# A helical minibinder against a RelE/StbE family toxin

An arginine stands out from one of the target's helices, offering both a positive charge for salt bridges and a long hydrocarbon stem for packing. The target is a type II toxin-antitoxin mRNA interferase toxin of the RelE/StbE family, from Candidatus Collierbacteria, and the binder is a 92-residue miniprotein. All structures and binding changes here come from a computational model, not from measurement.

Target sequence: MEIEYPKRFLKAVRNLPLSEQLLLSQKIEIFKNNPQDPKLKTHQLTGKLKHIHSFSLTHSKRVLFVINDSKYIFIAVGSHDQVYR

Starting binder: MEELSQEEIEELMKKLIESFRVQLKFLKAAKKNFKEEGDKKALKNLKIVAKKVYKNFIKKVKELKKKAVGENKELAEQIKELKEKFKEFIKN

Folding the sequences together gives this model.
Amino acid sequence: MEIEYPKRFLKAVRNLPLSEQLLLSQKIEIFKNNPQDPKLKTHQLTGKLKHIHSFSLTHSKRVLFVINDSKYIFIAVGSHDQVYR
Amino acid sequence: MEELSQEEIEELMKKLIESFRVQLKFLKAAKKNFKEEGDKKALKNLKIVAKKVYKNFIKKVKELKKKAVGENKELAEQIKELKEKFKEFIKN
């Protein structure tokens, strides 16, 4: 399994508080072990966005990702409004 | 508490090594982006995050080594390599 971090995703990471950047690194460790780990609350989006998956960073912030041939591409991180705009 | 077999300890160590490789890859990608943006505060904060991630890795390695009966030379070399890579990462 390989995880990719596009420039746009990393720009959003830069805007996270230090505590949330640390939490993200911990969630990435959990994700590498098992993307379906209950701690992540991973789910697939619906409708037009059904190719996009989400996992919880905090109770109010999420990471969005897509899956392509065993590669996981992290495309967004932030609050609900930030990641869907 | 049930005693872990040597095989189970080695499996946990392999998972720990791989997890840290993934975390280090993320930290390196973030560092490159933050340098390109010229954001010195973000680089300082990332260094703090990276040091905490590394300390947790080292702590877990030590805990597993206490339970090991013998030494796995291949895993020991991988851990040494990761320590060296982290030292280079944190320098610049």
């Amino acid at each position: 399994m390989e995880i990719e971090y596009p420039k746009r995703f990393l720009k959003a990471v830069r805007n996270l508080p230090l505590s949330e950047q640390l939490l993200l690194s911990q969630k990435i460790e959990i994700f590498k072990n098992n993307p379906q780990d209950p701690k992540l609350k991973t789910h697939q989006l619906t409708g037009k966005l059904k190719h996009i998956h989400s996992f919880s960073l905090t109770h109010s912030k999420r990471v969005l990702f897509v899956i392509n041939d065993s590669k996981y591409i992290f495309i967004a991180v932030g609050s609900h409004d930030q990641v869907y705009r | 508490m049930e005693e872990l077999s040597q095989e189970e300890i080695e499996e946990l160590m392999k998972k720990l090594i791989e997890s840290f490789r993934v975390q280090l890859k993320f930290l390196k990608a973030a560092k490159k982006n933050f340098k390109e943006e010229g954001d010195k505060k973000a680089l300082k904060n990332l260094k703090i995050v990276a040091k905490k991630v590394y300390k947790n890795f080292i702590k877990k390695v030590k805990e597993l080594k206490k339970k090991a009966v013998g030494e796995n030379k291949e895993l020991a070399e991988q851990i040494k390599e990761l320590k060296e890579k982290f030292k280079e990462f944190i320098k610049n």

That arginine is the target's Arg14, surrounded by binder residues Phe34, Glu37, Asp39 and Ala42. On binder helix 1, Phe26 lies among the target's Tyr5, Val13, Leu24 and Ile28, while helix 2 covers the target's Leu18 and Leu22. Each round makes substitutions in the working design, the best binder so far, and is compared with it.

## The margins of the interface

Round 1 tests L46F, and predicted affinity decreases sharply. Leucine and phenylalanine at this helix 2 position both only graze the target's Gln21. Elsewhere, binder Gln23 gains a hydrogen bond to the target's Ser25, but binder Phe26 and Ala29 lose contact with the target's Val13 and Tyr5, respectively. The larger ring may disturb how helix 1 sits.

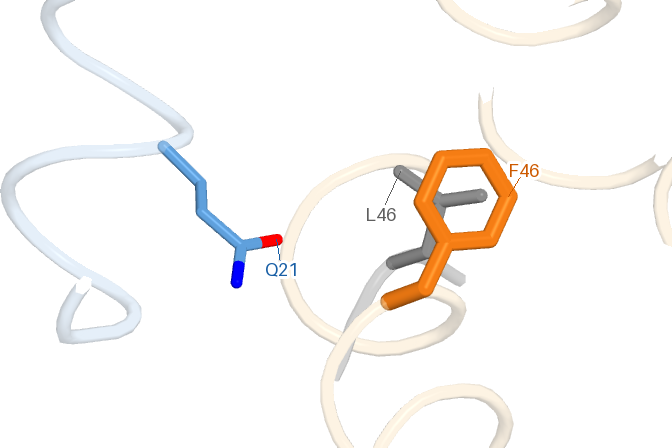
L46F near the target's Gln21, with the old side chain gray, the new one orange and target residues blue. These views use one predicted model apiece and draw its polar contacts as dashes; the text counts only contacts that most of the models share.

Round 2 makes S19G, and predicted binding is stronger. Serine on helix 1 rests against the target's Glu29, which glycine hardly reaches, and binder Glu18 stops packing against the target's Lys32. These losses do not explain the gain, though removing a side chain might relieve crowding. S19G enters the working design.

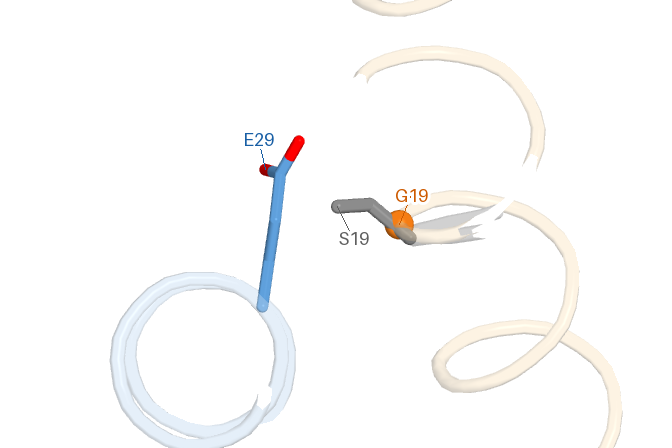
S19G beside the target's Glu29.

With E37D in round 3, predicted affinity is essentially unchanged. Glutamate at the end of helix 1 forms salt bridges with the target's Lys11 and Arg14. The shorter aspartate keeps only Arg14, suggesting that the Lys11 bridge adds little. Glu37 stays.

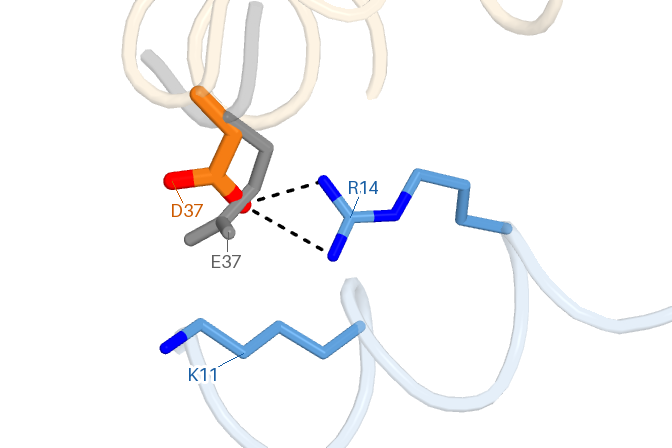
E37D with the target's Lys11 and Arg14.

## The hydrophobic patches and their borders

Round 4 combines F26E+V49L, and the predicted effect is strongly negative. The model finds no reliable binding arrangement. Binder Phe26 normally fills the target's nonpolar patch around Tyr5 and Ile28, and binder Val49 meets the target's Leu18, Gln21 and Leu22. Burying a carboxylate is probably costly, and leucine may crowd its site, but the effects cannot be separated. Neither is kept.

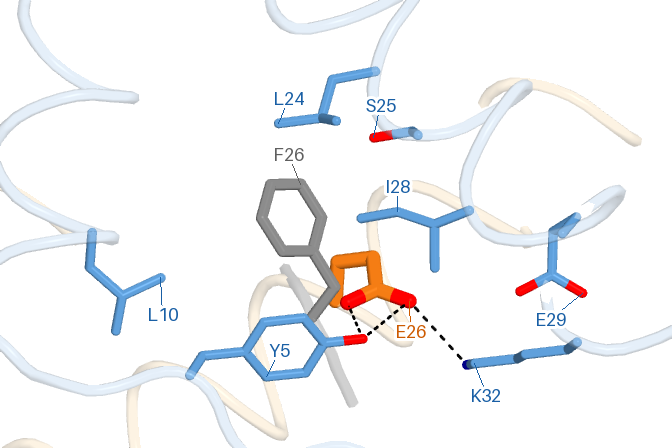
F26E with the target's Tyr5, Leu10, Leu24, Ser25, Ile28, Glu29 and Lys32.

K52Y, in round 5, is inferior by the score. Tyrosine lies against the target's Leu22, as the lysine's stem does, so the ring finds no new partner. Binder Gln23 moves its hydrogen bond from the backbone of the target's Ser25 to the side chain, and binder Phe26 loses the target's Val13. These shifts may account for the decline, and Lys52 remains.

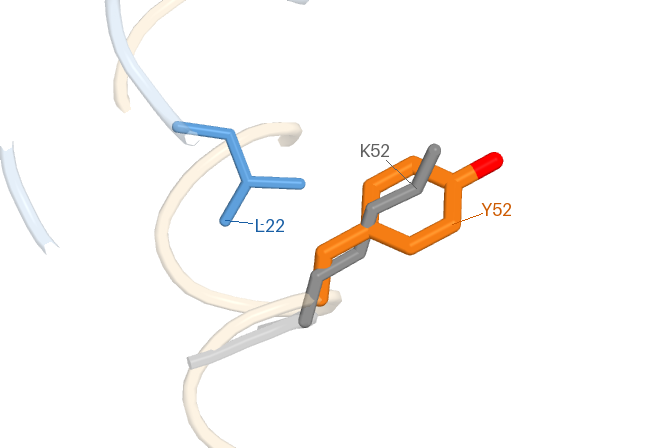
K52Y against the target's Leu22.

Round 6 pairs K15M+N33E, and the predicted effect is neutral. On helix 1, Met15 merely brushes the target's Asn33, where lysine has no stable contact. Binder Glu33 retains the asparagine's contact with the target's Leu10, reaches its Lys7 and Lys11, and forms a salt bridge with Lys7. The charges are complementary, yet the pair brings no net benefit and is dropped.

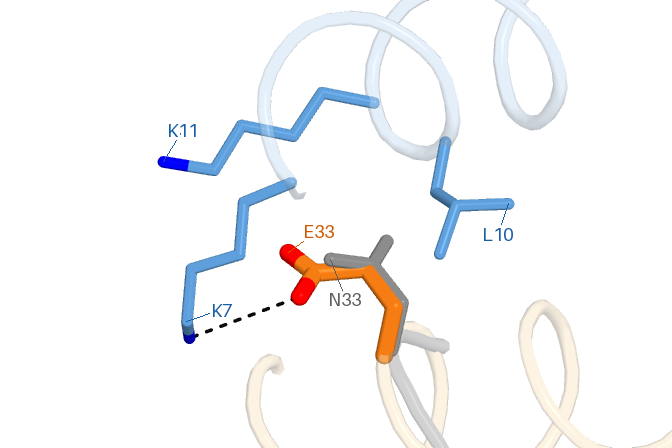
N33E among the target's Lys7, Leu10 and Lys11.

In round 7, L16A leaves predicted binding about the same. The helix 1 leucine only skims the target's Glu29, and alanine has no lasting contact, so there appears to be little to lose. The working design keeps Leu16.

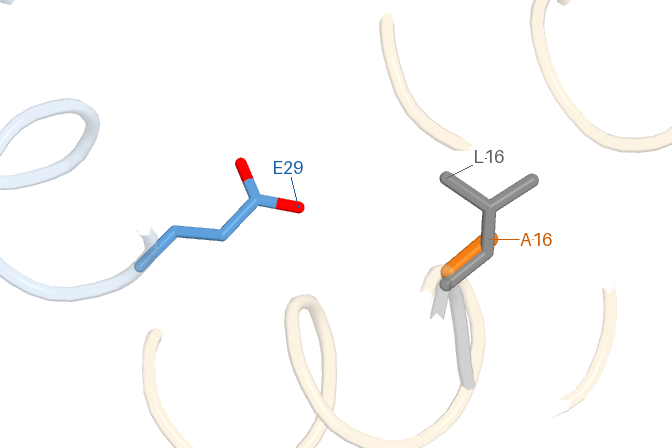
L16A near the target's Glu29.

Round 8 introduces E36D+V49S, and predicted binding is much weaker. No dependable pose emerges. Aspartate shortens the acid that pairs with the target's Lys7, while serine puts a small polar group against the target's Leu18 and Leu22, where valine supplies a nonpolar surface. Either could be responsible, and both are discarded.

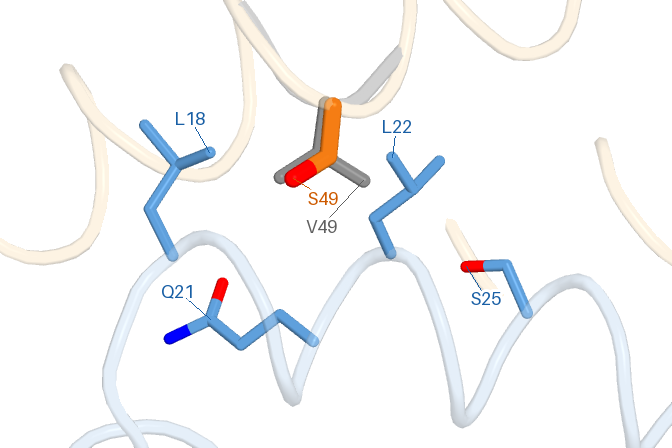
V49S, laid onto the earlier design's pose, with the target's Leu18, Gln21, Leu22 and Ser25.

For L27W+L46M in round 9, predicted affinity decreases. Binder Leu27 has no steady partner, whereas tryptophan contacts the target's Gln21 and Ser25 and hydrogen bonds to the latter. Binder Met46 gives up leucine's faint touch on Gln21. Meanwhile binder Gln23 trades the Ser25 backbone for its side chain and leaves the target's Glu29, and binder Phe34 loses the target's Val13. The new contacts seem to cost established ones, and the pair is set aside.

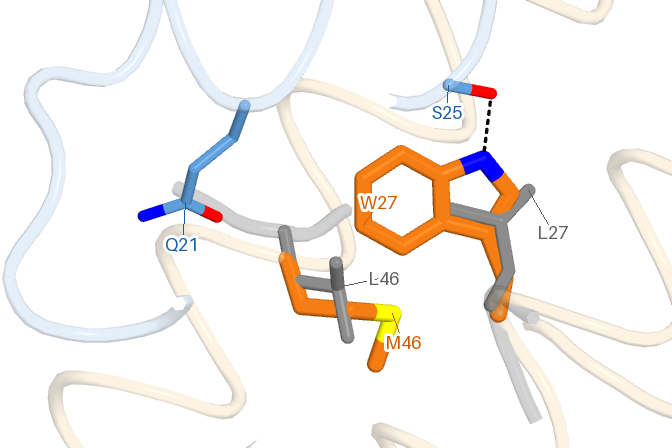
L27W+L46M with the target's Gln21 and Ser25.

## Along the target's helices

Round 10 tries E18A, with no appreciable predicted effect. In the working design this helix 1 glutamate is already marginal to the target's Lys32, as is alanine, which may explain why the charge is dispensable. Binder Val22 gains contact with the target's Ile3, without evident benefit. Glu18 is retained.

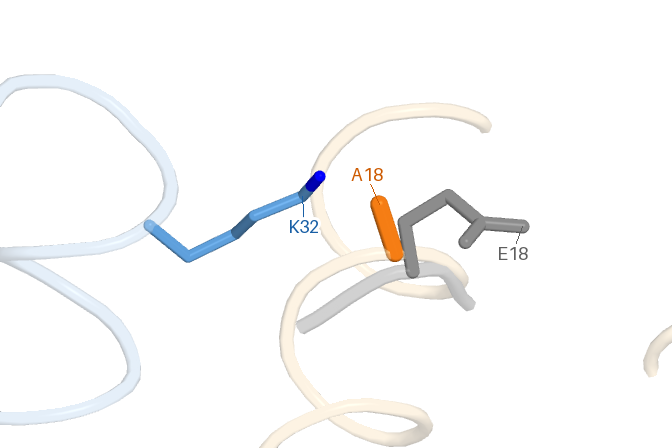
E18A near the target's Lys32.

N33L+K52F, in round 11, is far inferior by the score. Binder Leu33 adds the target's Lys7 to its Leu10 contact, and binder Phe52 adds the target's Gln26 to Leu22. Binder Lys60 also gains a salt bridge with the target's Glu29. However, binder Phe26 shifts toward the target's Leu10 and away from Val13 and Leu24, and binder Gln23 loses its backbone hydrogen bond. Extra peripheral packing apparently cannot offset a disturbed centre, and neither substitution is adopted.

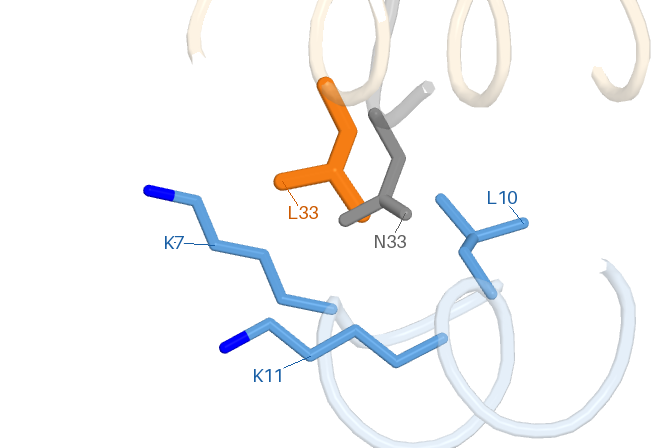
N33L with the target's Lys7, Leu10 and Lys11.

Round 12 makes A30L+V53F, and predicted affinity falls steeply. Both original residues hardly reach the target. Leu30 on helix 1 now presses on the target's Leu10 and Val13, and Phe53 on helix 2 meets its Leu22, Ser25 and Gln26. In exchange, binder Gln23 loses its backbone bond, Phe34 loses the target's Val13, and Val49 loses the target's Gln21. The added bulk may prop the surfaces apart, so the pair is left behind.

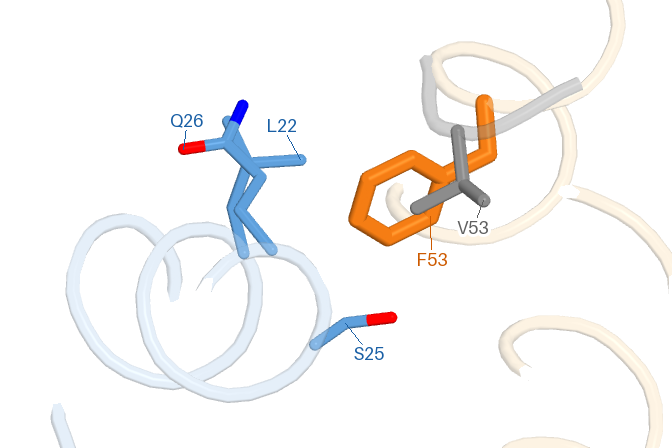
V53F with the target's Leu22, Ser25 and Gln26.

With A29T+F34E in round 13, the predicted effect is heavily negative. The model cannot place the binder with confidence. Threonine adds a branch where binder Ala29 fits against the target's Tyr5. Glutamate could in principle pair with the target's Arg14, but it removes the ring covering that residue and Val13. The blame cannot be divided, and both original residues stay.

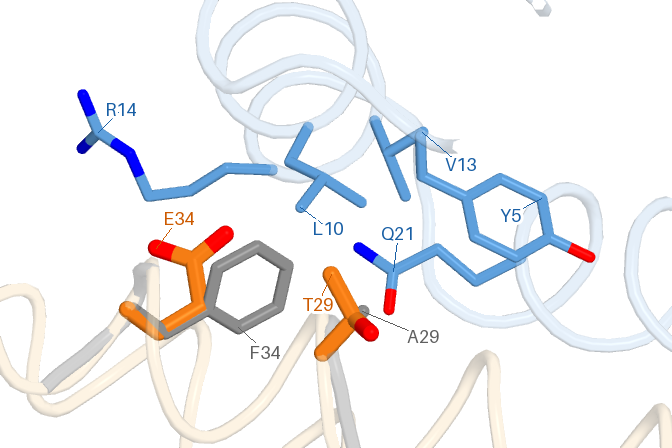
A29T+F34E, laid onto the earlier design's pose, with the target's Tyr5, Leu10, Val13, Arg14 and Gln21.

Round 14 tests E36F, and predicted binding is much weaker. The helix 1 glutamate forms a salt bridge with the target's Lys7, while phenylalanine finds no stable partner. Neighbouring binder Glu37 also loses its bridge to the target's Arg14. This single substitution points to the value of acids facing this basic surface, and Glu36 is preserved.

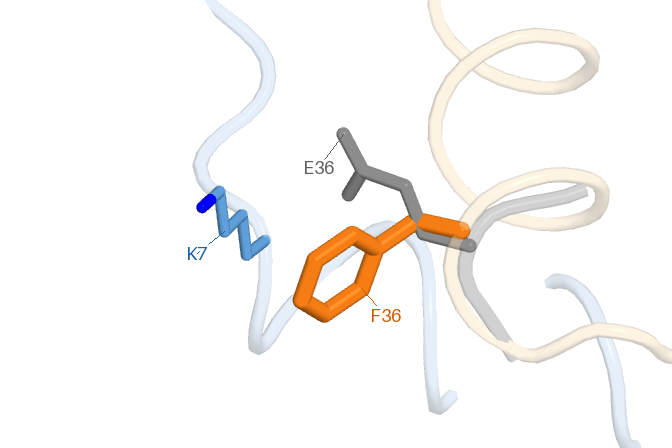
E36F near the target's Lys7.

## Helix 1 near the target's Lys32 and strand

Round 15 combines V22L+K52Y, and predicted affinity decreases greatly. Binder Leu22 meets the target's Ile28 and Lys32, just as valine does, and Tyr52 stays on the target's Leu22. Binder Gln23 again switches from the backbone to the side chain of the target's Ser25. Since K52Y alone costs less, leucine probably adds a penalty, perhaps through crowding. Neither is carried forward.

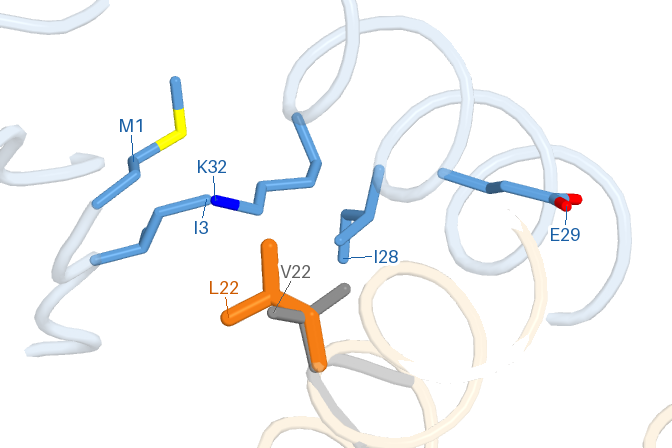
V22L with the target's Met1, Ile3, Ile28, Glu29 and Lys32.

For V22A+K31L in round 16, the predicted effect is positive. Binder Ala22 keeps the target's Lys32 but releases Ile28, and position 31 has no steady target contact before or after. Binder Lys15 now packs against the target's Asn33 and hydrogen bonds to it through its own backbone, while binder Lys60 bridges to the target's Glu29. A smaller residue may let helix 1 settle closer, although Leu31 could contribute indirectly. Both join the working design.

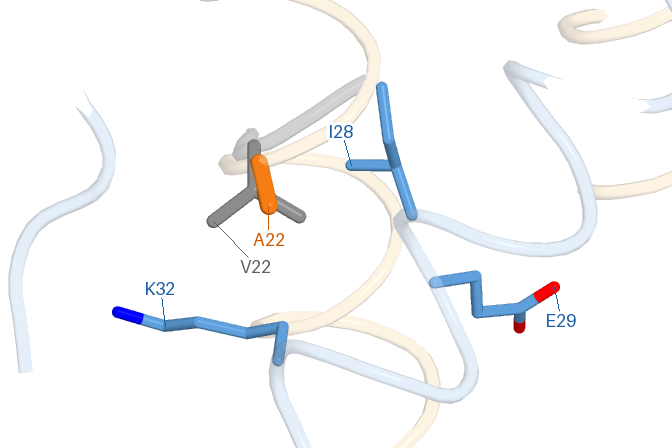
V22A with the target's Ile28, Glu29 and Lys32.

K15T, in round 17, is about level by the score. Threonine maintains contact with the target's Asn33 but loses the backbone hydrogen bond, which suggests that this bond contributes little. Lys15 stays.

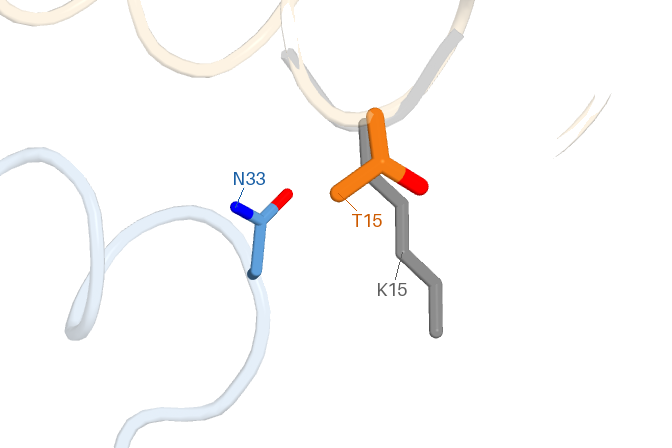
K15T beside the target's Asn33.

Round 18 makes K25R, and predicted affinity barely moves. Binder Lys25 forms a salt bridge with the target's Glu2 and a hydrogen bond to the backbone of its Ile3. Arginine loses both and sits near the like charge of the target's Lys32. The contacts do not explain why this is tolerated, and lysine is kept.

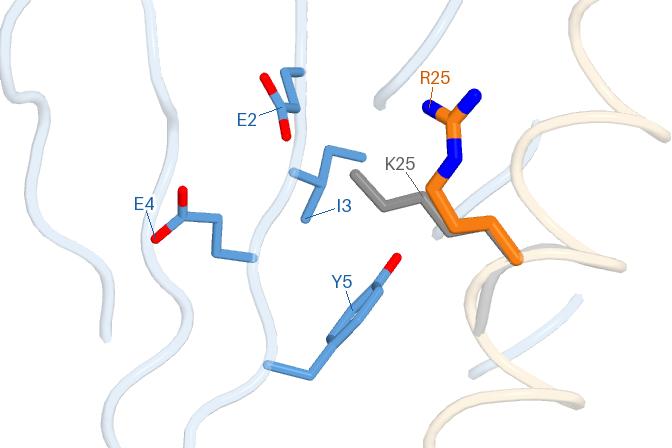
K25R with the target's Glu2, Ile3, Glu4 and Tyr5.

## The interface as a whole

The best design comes from round 16 and carries S19G+V22A+K31L. Its predicted binding is much stronger than that of the starting binder, and its interface is modelled with confidence.

Final binder: MEELSQEEIEELMKKLIEGFRAQLKFLKAALKNFKEEGDKKALKNLKIVAKKVYKNFIKKVKELKKKAVGENKELAEQIKELKEKFKEFIKN

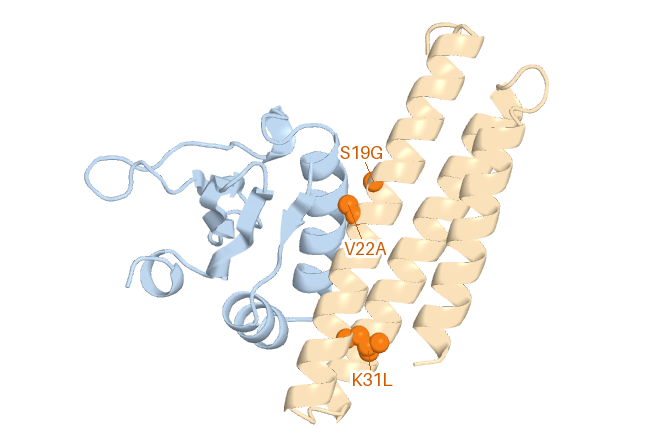
The final complex, with the target pale blue, the binder pale orange and side chains that differ from the start as orange spheres.

The predictions favor a nonpolar centre, with binder Phe26 in the target's Tyr5, Val13, Leu24 and Ile28 patch, a small Ala29 beside it, Phe34 over the target's Val13 and Arg14, and Val49 against the target's Leu18 and Leu22. Evidence for these positions comes from paired substitutions, so their individual weights are uncertain.

Around that centre, they favor acids facing the target's Lys7 and Arg14: glutamate at binder position 36, either acid at 37, and the untested Asp39. Small residues suit the stretch facing the target's Glu29 and Lys32, with glycine at binder position 19 and, alongside Leu31, alanine at 22. Binder positions 15, 16, 18 and 25 tolerate the substitutions tried.

The changes to avoid are polar replacements in the centre, aromatic rings at binder positions 36, 46 and 52, and added bulk that displaces existing contacts. Every variant modelled as losing the hydrogen bond from binder Gln23 to the backbone of the target's Ser25 has weaker predicted binding, so that bond is a useful sign of a well-seated binder.